Substitutions in a nanobody modelled against a bacterial HTH dtxR-type protein

The target was a bacterial HTH dtxR-type domain-containing protein.

Target sequence: MPQKKQRSALGSSATVEDYLERILELINVKGYARVVDIAAALKISQASVTNMVQRLDGEGLLKYEKYRGLVLTTAGETLAMSACETVTR

Starting nanobody, numbered sequentially like the target: QVKLQQSGGGLVQPGGSLRLSCAASESIRLFIAMGWYRQAPGNQRELVATILIGDRIEYADSVKGRFTISRDNAKNTVYLQMNNLEPGDTAVYYCNLRKLNGDGTSSDYWGQGTQVTVSS

All structures and effects described here came from prediction rather than measurement, and real binding may differ.

The first variant changed leucine 100 to phenylalanine in the nanobody's CDR3, and predicted binding was weaker than for the parent, the best design at that point. Leu100 had packed against Val16 and Leu61 of the target, whereas the variant could not be placed with confidence. A rigid aromatic ring may have fitted this hydrophobic patch less well than a branched aliphatic chain.

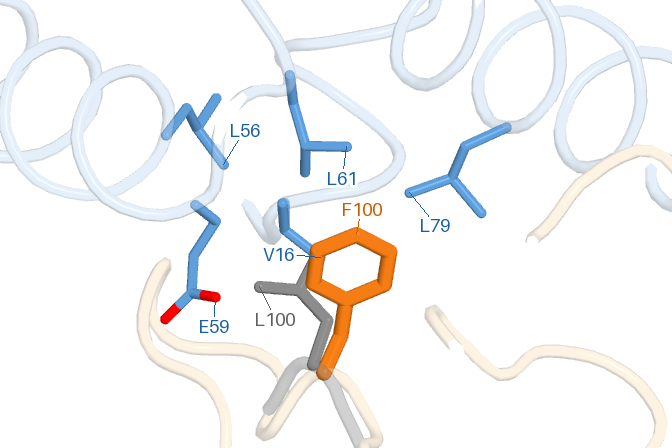
Leucine 100 to phenylalanine, overlaid on the parent's pose near target Val16, Leu56 and Leu61, with the old side chain gray, the new one orange and target residues blue. The close-ups each come from a single predicted structure, whose polar contacts are dashed; the text goes by what most predictions agree on, which may be fewer bonds.

Changing arginine 29 to lysine in CDR1, isoleucine 53 to methionine in CDR2 and aspartate 103 to glutamate in CDR3 decreased predicted affinity. In the parent, Arg29 lay against the target's Thr86, Ile53 rested on its Thr78 and Leu79, and the backbone of Asp103 hydrogen-bonded to its Arg55. Each substitution preserved charge or hydrophobicity, yet no reliable pose emerged, and the cause could not be separated.

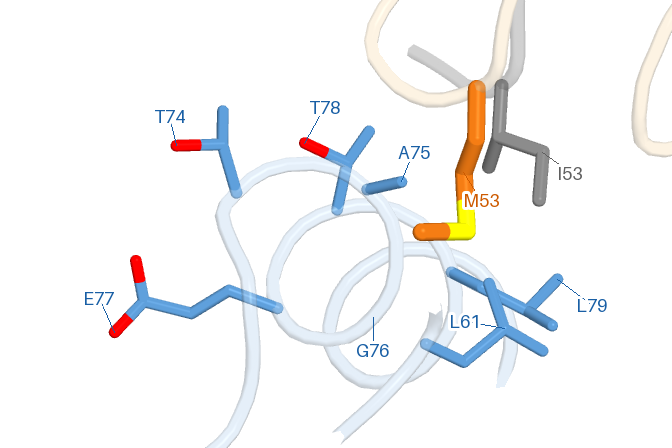
Isoleucine 53 to methionine, overlaid on the parent's pose near target Ala75, Thr78 and Leu79.

Serine 106 to asparagine, alone in CDR3, was disfavored by the calculation. The serine had formed a hydrogen bond with the target's Glu59, and with asparagine the binding mode became uncertain. Since an amide can also donate hydrogen bonds, the difficulty may have been its greater size.

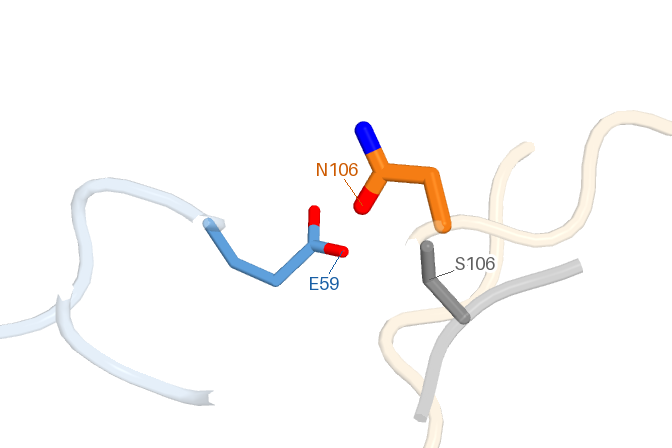
Serine 106 to asparagine, overlaid on the parent's pose beside target Glu59.

A variant combining leucine 30 to glutamine, glycine 54 to asparagine and threonine 105 to serine was less likely to bind, by the model. Leu30 of CDR1 had packed against the target's Glu17 and Leu79, while Gly54 only grazed target Thr78 and Thr105 only grazed target Arg55. No dependable complex was obtained. Placing a polar amide against a leucine was a plausible cost, although it was not tested separately.

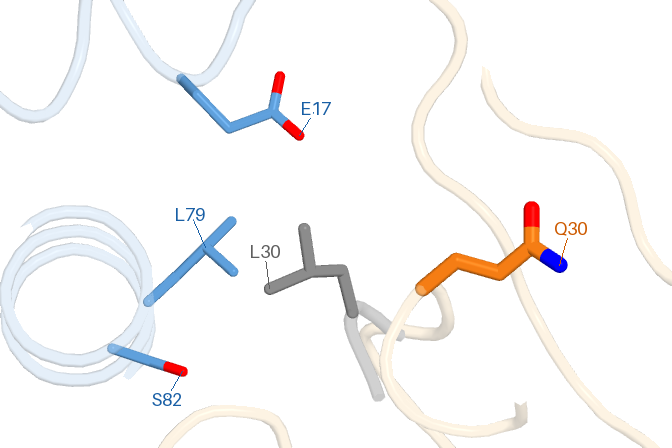
Leucine 30 to glutamine, overlaid on the parent's pose near target Glu17, Leu79 and Ser82.

Replacing isoleucine 32 with tyrosine in CDR1 was predicted to destabilize the complex. Ile32 had packed against the target's Glu59, the residue also engaged by the nanobody's Arg98 and Ser106. The variant had no well-defined pose, perhaps because a large ring could not take the isoleucine's place in this closely surrounded spot.

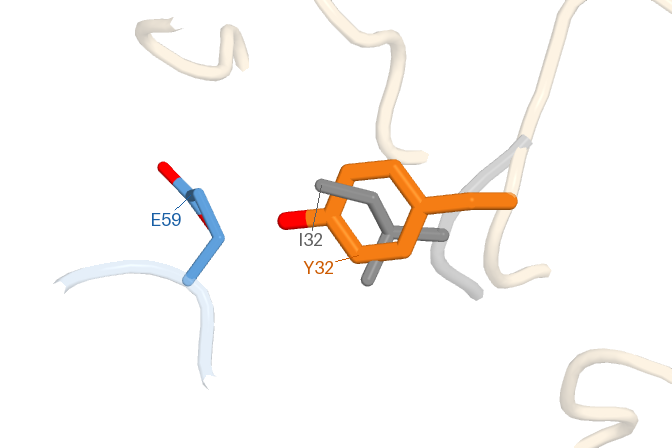
Isoleucine 32 to tyrosine, overlaid on the parent's pose beside target Glu59.

Predicted binding was weaker for the combination of glycine 54 to histidine, glycine 102 to histidine and glycine 104 to methionine. Gly102 had made a backbone-to-backbone hydrogen bond with the target's Val16. Gly54 lightly touched target Thr78, and Gly104 brushed target Val16, Met52 and Arg55. The model could not settle on a pose, possibly because bulky side chains crowded the places where the loops approached the target.

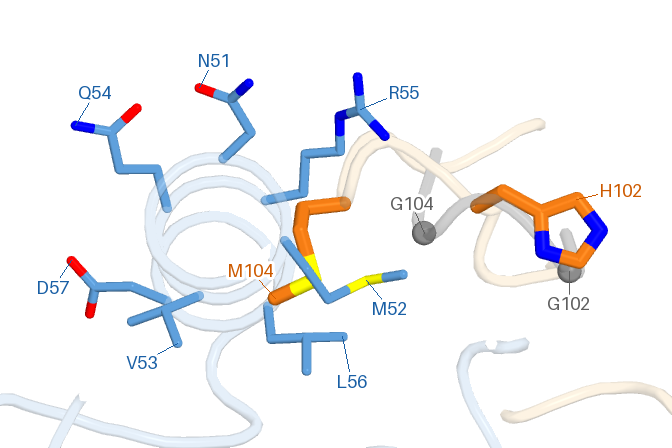
Glycine 104 to methionine and glycine 102 to histidine, overlaid on the parent's pose near target Met52, Arg55 and Leu56.

Isoleucine 53 to threonine, arginine 56 to leucine and aspartate 103 to isoleucine were together disfavored by the calculation. The nanobody's Arg56 had no persistent contact, but Ile53 had covered the target's Thr78 and Leu79, and the Asp103 backbone had bonded to its Arg55. The variant's placement was unreliable. Added polarity at position 53 or the loss of a negative charge near that arginine could have contributed.

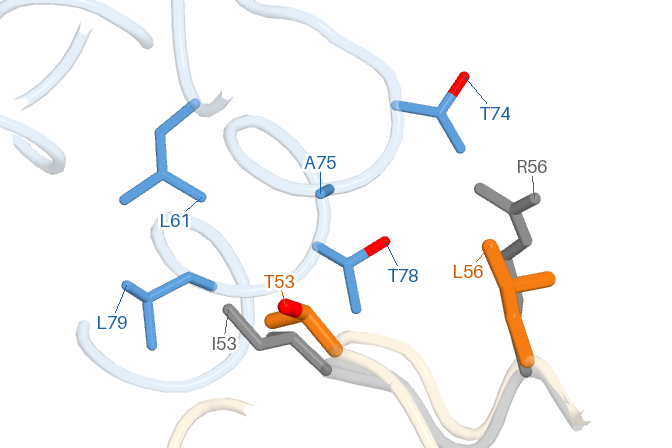
Isoleucine 53 to threonine and arginine 56 to leucine, overlaid on the parent's pose near target Ala75, Thr78 and Leu79.

With arginine 29 to lysine, phenylalanine 31 to tryptophan and glycine 102 to serine, predicted affinity increased greatly. Lys29 kept the packing against the target's Thr86 and added a hydrogen bond to it. Trp31 just reached target Leu79, where the phenylalanine had made no steady contact, and Ser102 retained the backbone bond to target Val16. These modest changes did not fully explain so large a gain, and the lysine had already appeared in a disfavored combination. All three substitutions were carried forward in the new parent.

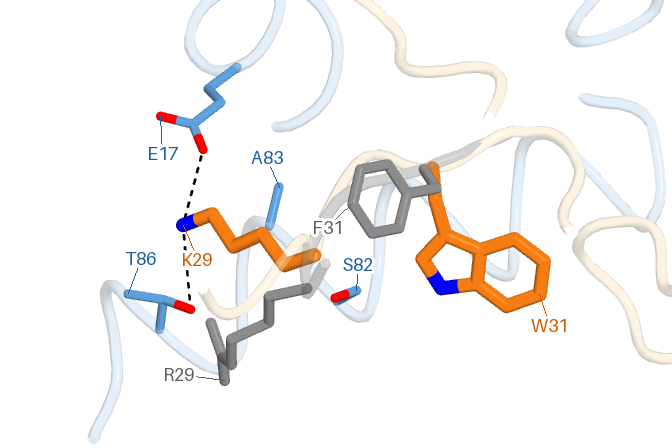
Arginine 29 to lysine and phenylalanine 31 to tryptophan, with target Glu17, Ser82, Ala83 and Thr86.

On this background, isoleucine 53 to valine, leucine 100 to phenylalanine and asparagine 101 to phenylalanine made predicted binding much weaker. Val53 kept the contacts with the target's Ala75, Thr78 and Leu79, and position 101 still only skimmed target Val16. The clearest change was at position 100, where leucine had packed on target Val16 and Leu56, but phenylalanine left Val16 and lay against Leu56, Glu59 and Leu61. This shift agreed with the earlier result for phenylalanine alone, though the other substitutions may have shared the cost.

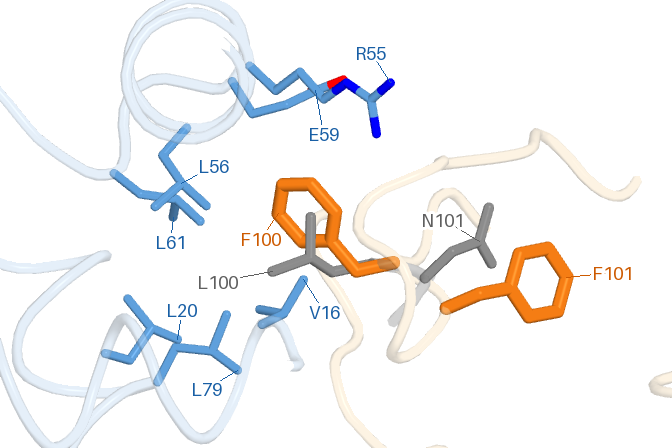
Leucine 100 to phenylalanine and asparagine 101 to phenylalanine, with target Val16, Leu56, Glu59 and Leu61.

The variant carrying isoleucine 32 to threonine, glycine 54 to glutamate and aspartate 103 to threonine was predicted to destabilize the complex. Thr32 made only glancing contact with the target's Glu59 and Leu79, in place of the isoleucine's packing on Glu59. Glu54 gained packing on target Thr74 and Ala75, and Thr103 preserved the backbone bond to target Arg55. Looser packing at position 32, or the charge lost at position 103, may have outweighed the new contacts.

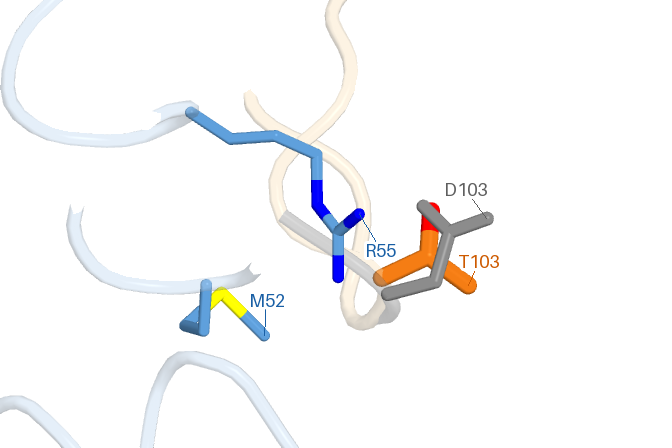
Aspartate 103 to threonine, with target Met52 and Arg55.

Returning tryptophan 31 to phenylalanine, together with arginine 98 to tryptophan and serine 102 to threonine, sharply decreased predicted affinity. In the parent, Arg98 of CDR3 formed a salt bridge with the target's Glu59, Trp31 grazed target Leu79, and Ser102 bonded to the backbone of target Val16. The variant could not be positioned reliably. Tryptophan cannot form a salt bridge, which made position 98 a likely contributor.

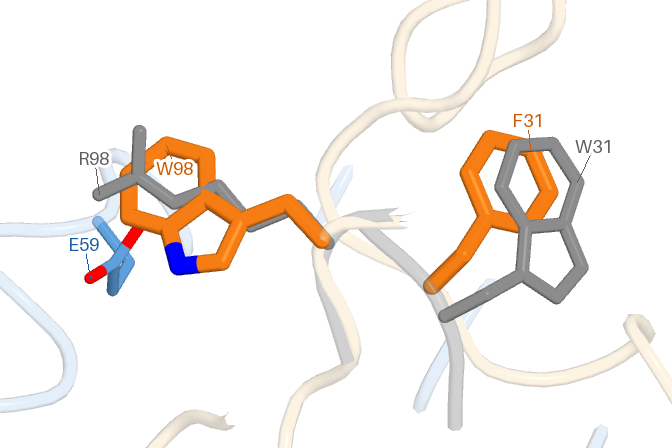
Arginine 98 to tryptophan and tryptophan 31 to phenylalanine, overlaid on the parent's pose near target Glu59.

Arginine 98 to threonine, by itself, left the nanobody far less likely to bind, by the model. A short neutral side chain could not replace the salt bridge to the target's Glu59, and again no trustworthy pose was found. With both a large and a small uncharged residue giving this result, the long, positively charged side chain appeared to be an anchor of the interface.

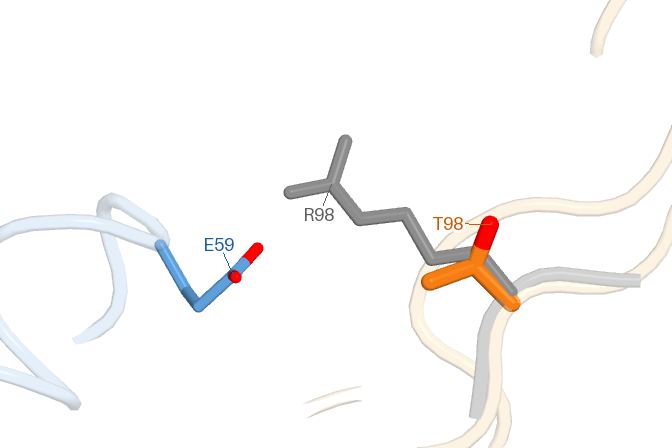
Arginine 98 to threonine, overlaid on the parent's pose beside target Glu59.

The single substitution of serine 106 to glycine was predicted to stabilize the complex. The hydrogen bond to the target's Glu59 persisted, now made by the glycine backbone. Elsewhere, the nanobody's Lys29 gave up its packing on target Thr86, packed against Ser82 and hydrogen-bonded to that residue's backbone. Removing the side chain may have let CDR3 settle more closely, consistent with the penalty for the larger asparagine. This variant became the parent.

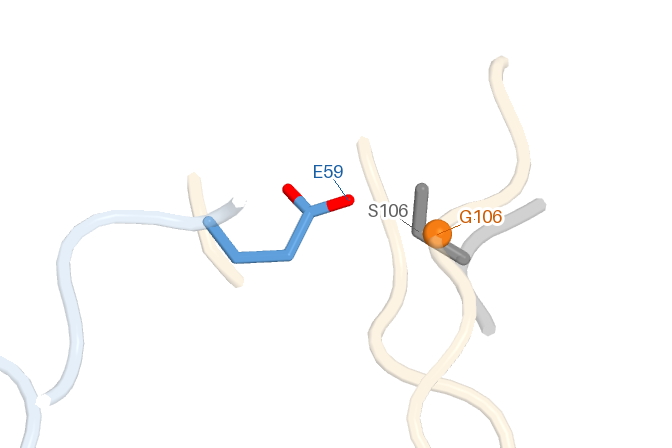
Serine 106 to glycine, with target Glu59.

Predicted binding was stronger after isoleucine 53 to alanine, arginine 56 to lysine and threonine 105 to serine. Despite its size, Ala53 still packed on the target's Ala75, Thr78 and Leu79. Lys56, like the arginine, had no lasting contact, and Ser105 remained marginal to target Arg55 and Glu59. However, the nanobody's Gly54 gained a backbone hydrogen bond to target Thr78, and its Leu100 now reached target Leu79. A methyl side chain may have allowed CDR2 closer to the target helix, although no variant isolated it. All three substitutions passed into the parent.

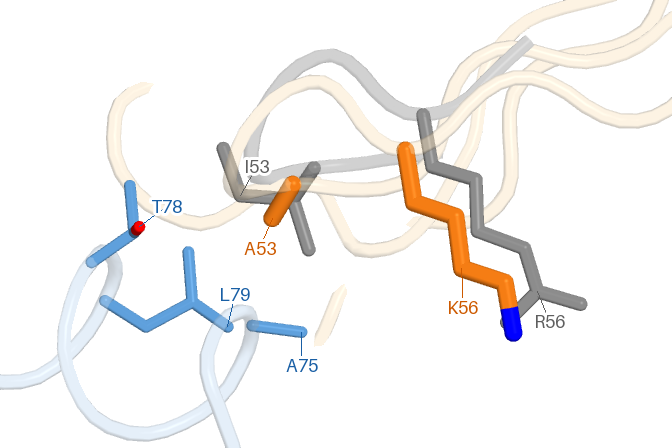
Isoleucine 53 to alanine and arginine 56 to lysine, with target Ala75, Thr78 and Leu79.

Lysine 29 to isoleucine, leucine 30 to isoleucine and serine 105 to aspartate were strongly disfavored as a set. By this stage Lys29 formed a salt bridge with the target's Glu17 and packed on its Ser82 and Ala83, whereas Ile29 packed only on its Thr86. Ile30 kept target Leu79 but lost Glu17, and the nanobody's Leu100 lost its contact with Leu79. Asp105 gained a salt bridge to target Arg55, which apparently could not offset the release of CDR1 from Glu17.

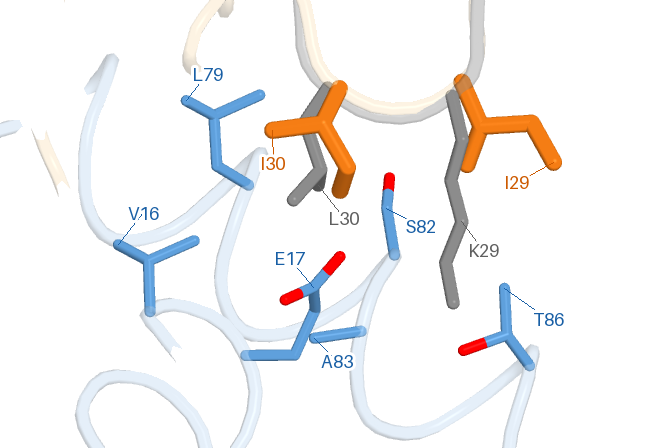
Lysine 29 to isoleucine and leucine 30 to isoleucine, with target Glu17, Leu79, Ser82, Ala83 and Thr86.

Serine 105 to tryptophan left predicted affinity essentially unchanged, and the parent was retained. The indole packed against the target's Arg55, where the serine had only brushed Arg55 and Glu59. That a much larger residue brought neither gain nor penalty suggested a position at the rim of the interface.

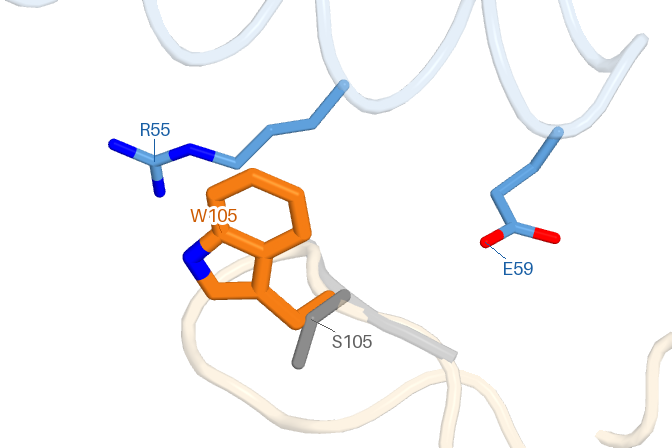
Serine 105 to tryptophan, with target Arg55 and Glu59.

Isoleucine 32 to leucine, alanine 53 to isoleucine and serine 105 to threonine were predicted to destabilize the complex considerably. Leu32 kept the target's Glu59 and added its Leu61, while Thr105 only grazed its Arg55. Ile53 packed on target Ala75 and Thr78 but no longer on Leu79. The Gly54 bond to target Thr78 disappeared, as did the packing of Leu100 on target Leu79 and of Lys29 on target Ala83. Restoring the larger residues at positions 53 and 105 thus coincided with losing the earlier gains, which supported a close-approach explanation without excluding an effect of Leu32.

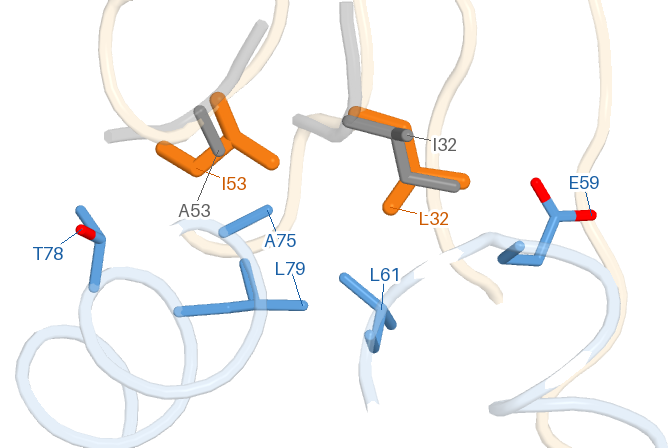
Alanine 53 to isoleucine and isoleucine 32 to leucine, with target Glu59, Leu61, Ala75, Thr78 and Leu79.

The best design overall differed from the start by Lys29, Trp31, Ala53, Lys56, Ser102, Ser105 and Gly106. Its predicted binding was much stronger, and its interface was modelled with confidence.

Final nanobody: QVKLQQSGGGLVQPGGSLRLSCAASESIKLWIAMGWYRQAPGNQRELVATILAGDKIEYADSVKGRFTISRDNAKNTVYLQMNNLEPGDTAVYYCNLRKLNSDGSGSDYWGQGTQVTVSS

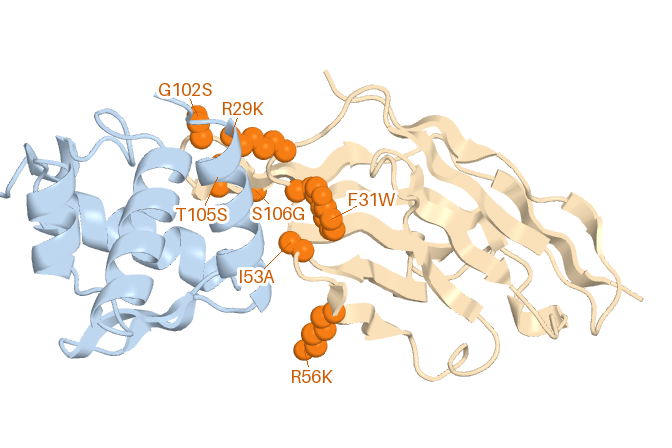
The final complex, with the target pale blue, the nanobody pale orange and the side chains that differ from the start as orange spheres.

The predictions favored a binder that met two acidic target residues with long positive side chains, Arg98 for Glu59 and Lys29 for Glu17. Between them, aliphatic packing was preferred: Leu100 on the target's Val16, Leu56, Leu61 and Leu79, Leu30 on its Glu17 and Leu79, and Ile32 against its Glu59. Small residues appeared to suit the points of closest approach, with Ala53 against the target helix bearing Ala75, Thr78 and Leu79, and with Gly54, Ser102 and Gly106 making backbone hydrogen bonds to target Thr78, Val16 and Glu59, respectively. Single substitutions argued most directly against removing the charge at binder position 98, placing aromatic rings at 32 or 100, and enlarging 106, whereas the preferences at 29, 30, 53, 54 and 102 rested on combined changes. Extra contact with the target's Arg55 from position 105 brought no evident benefit, and the predictions favored preserving the central charge pairs and close packing over extending the rim.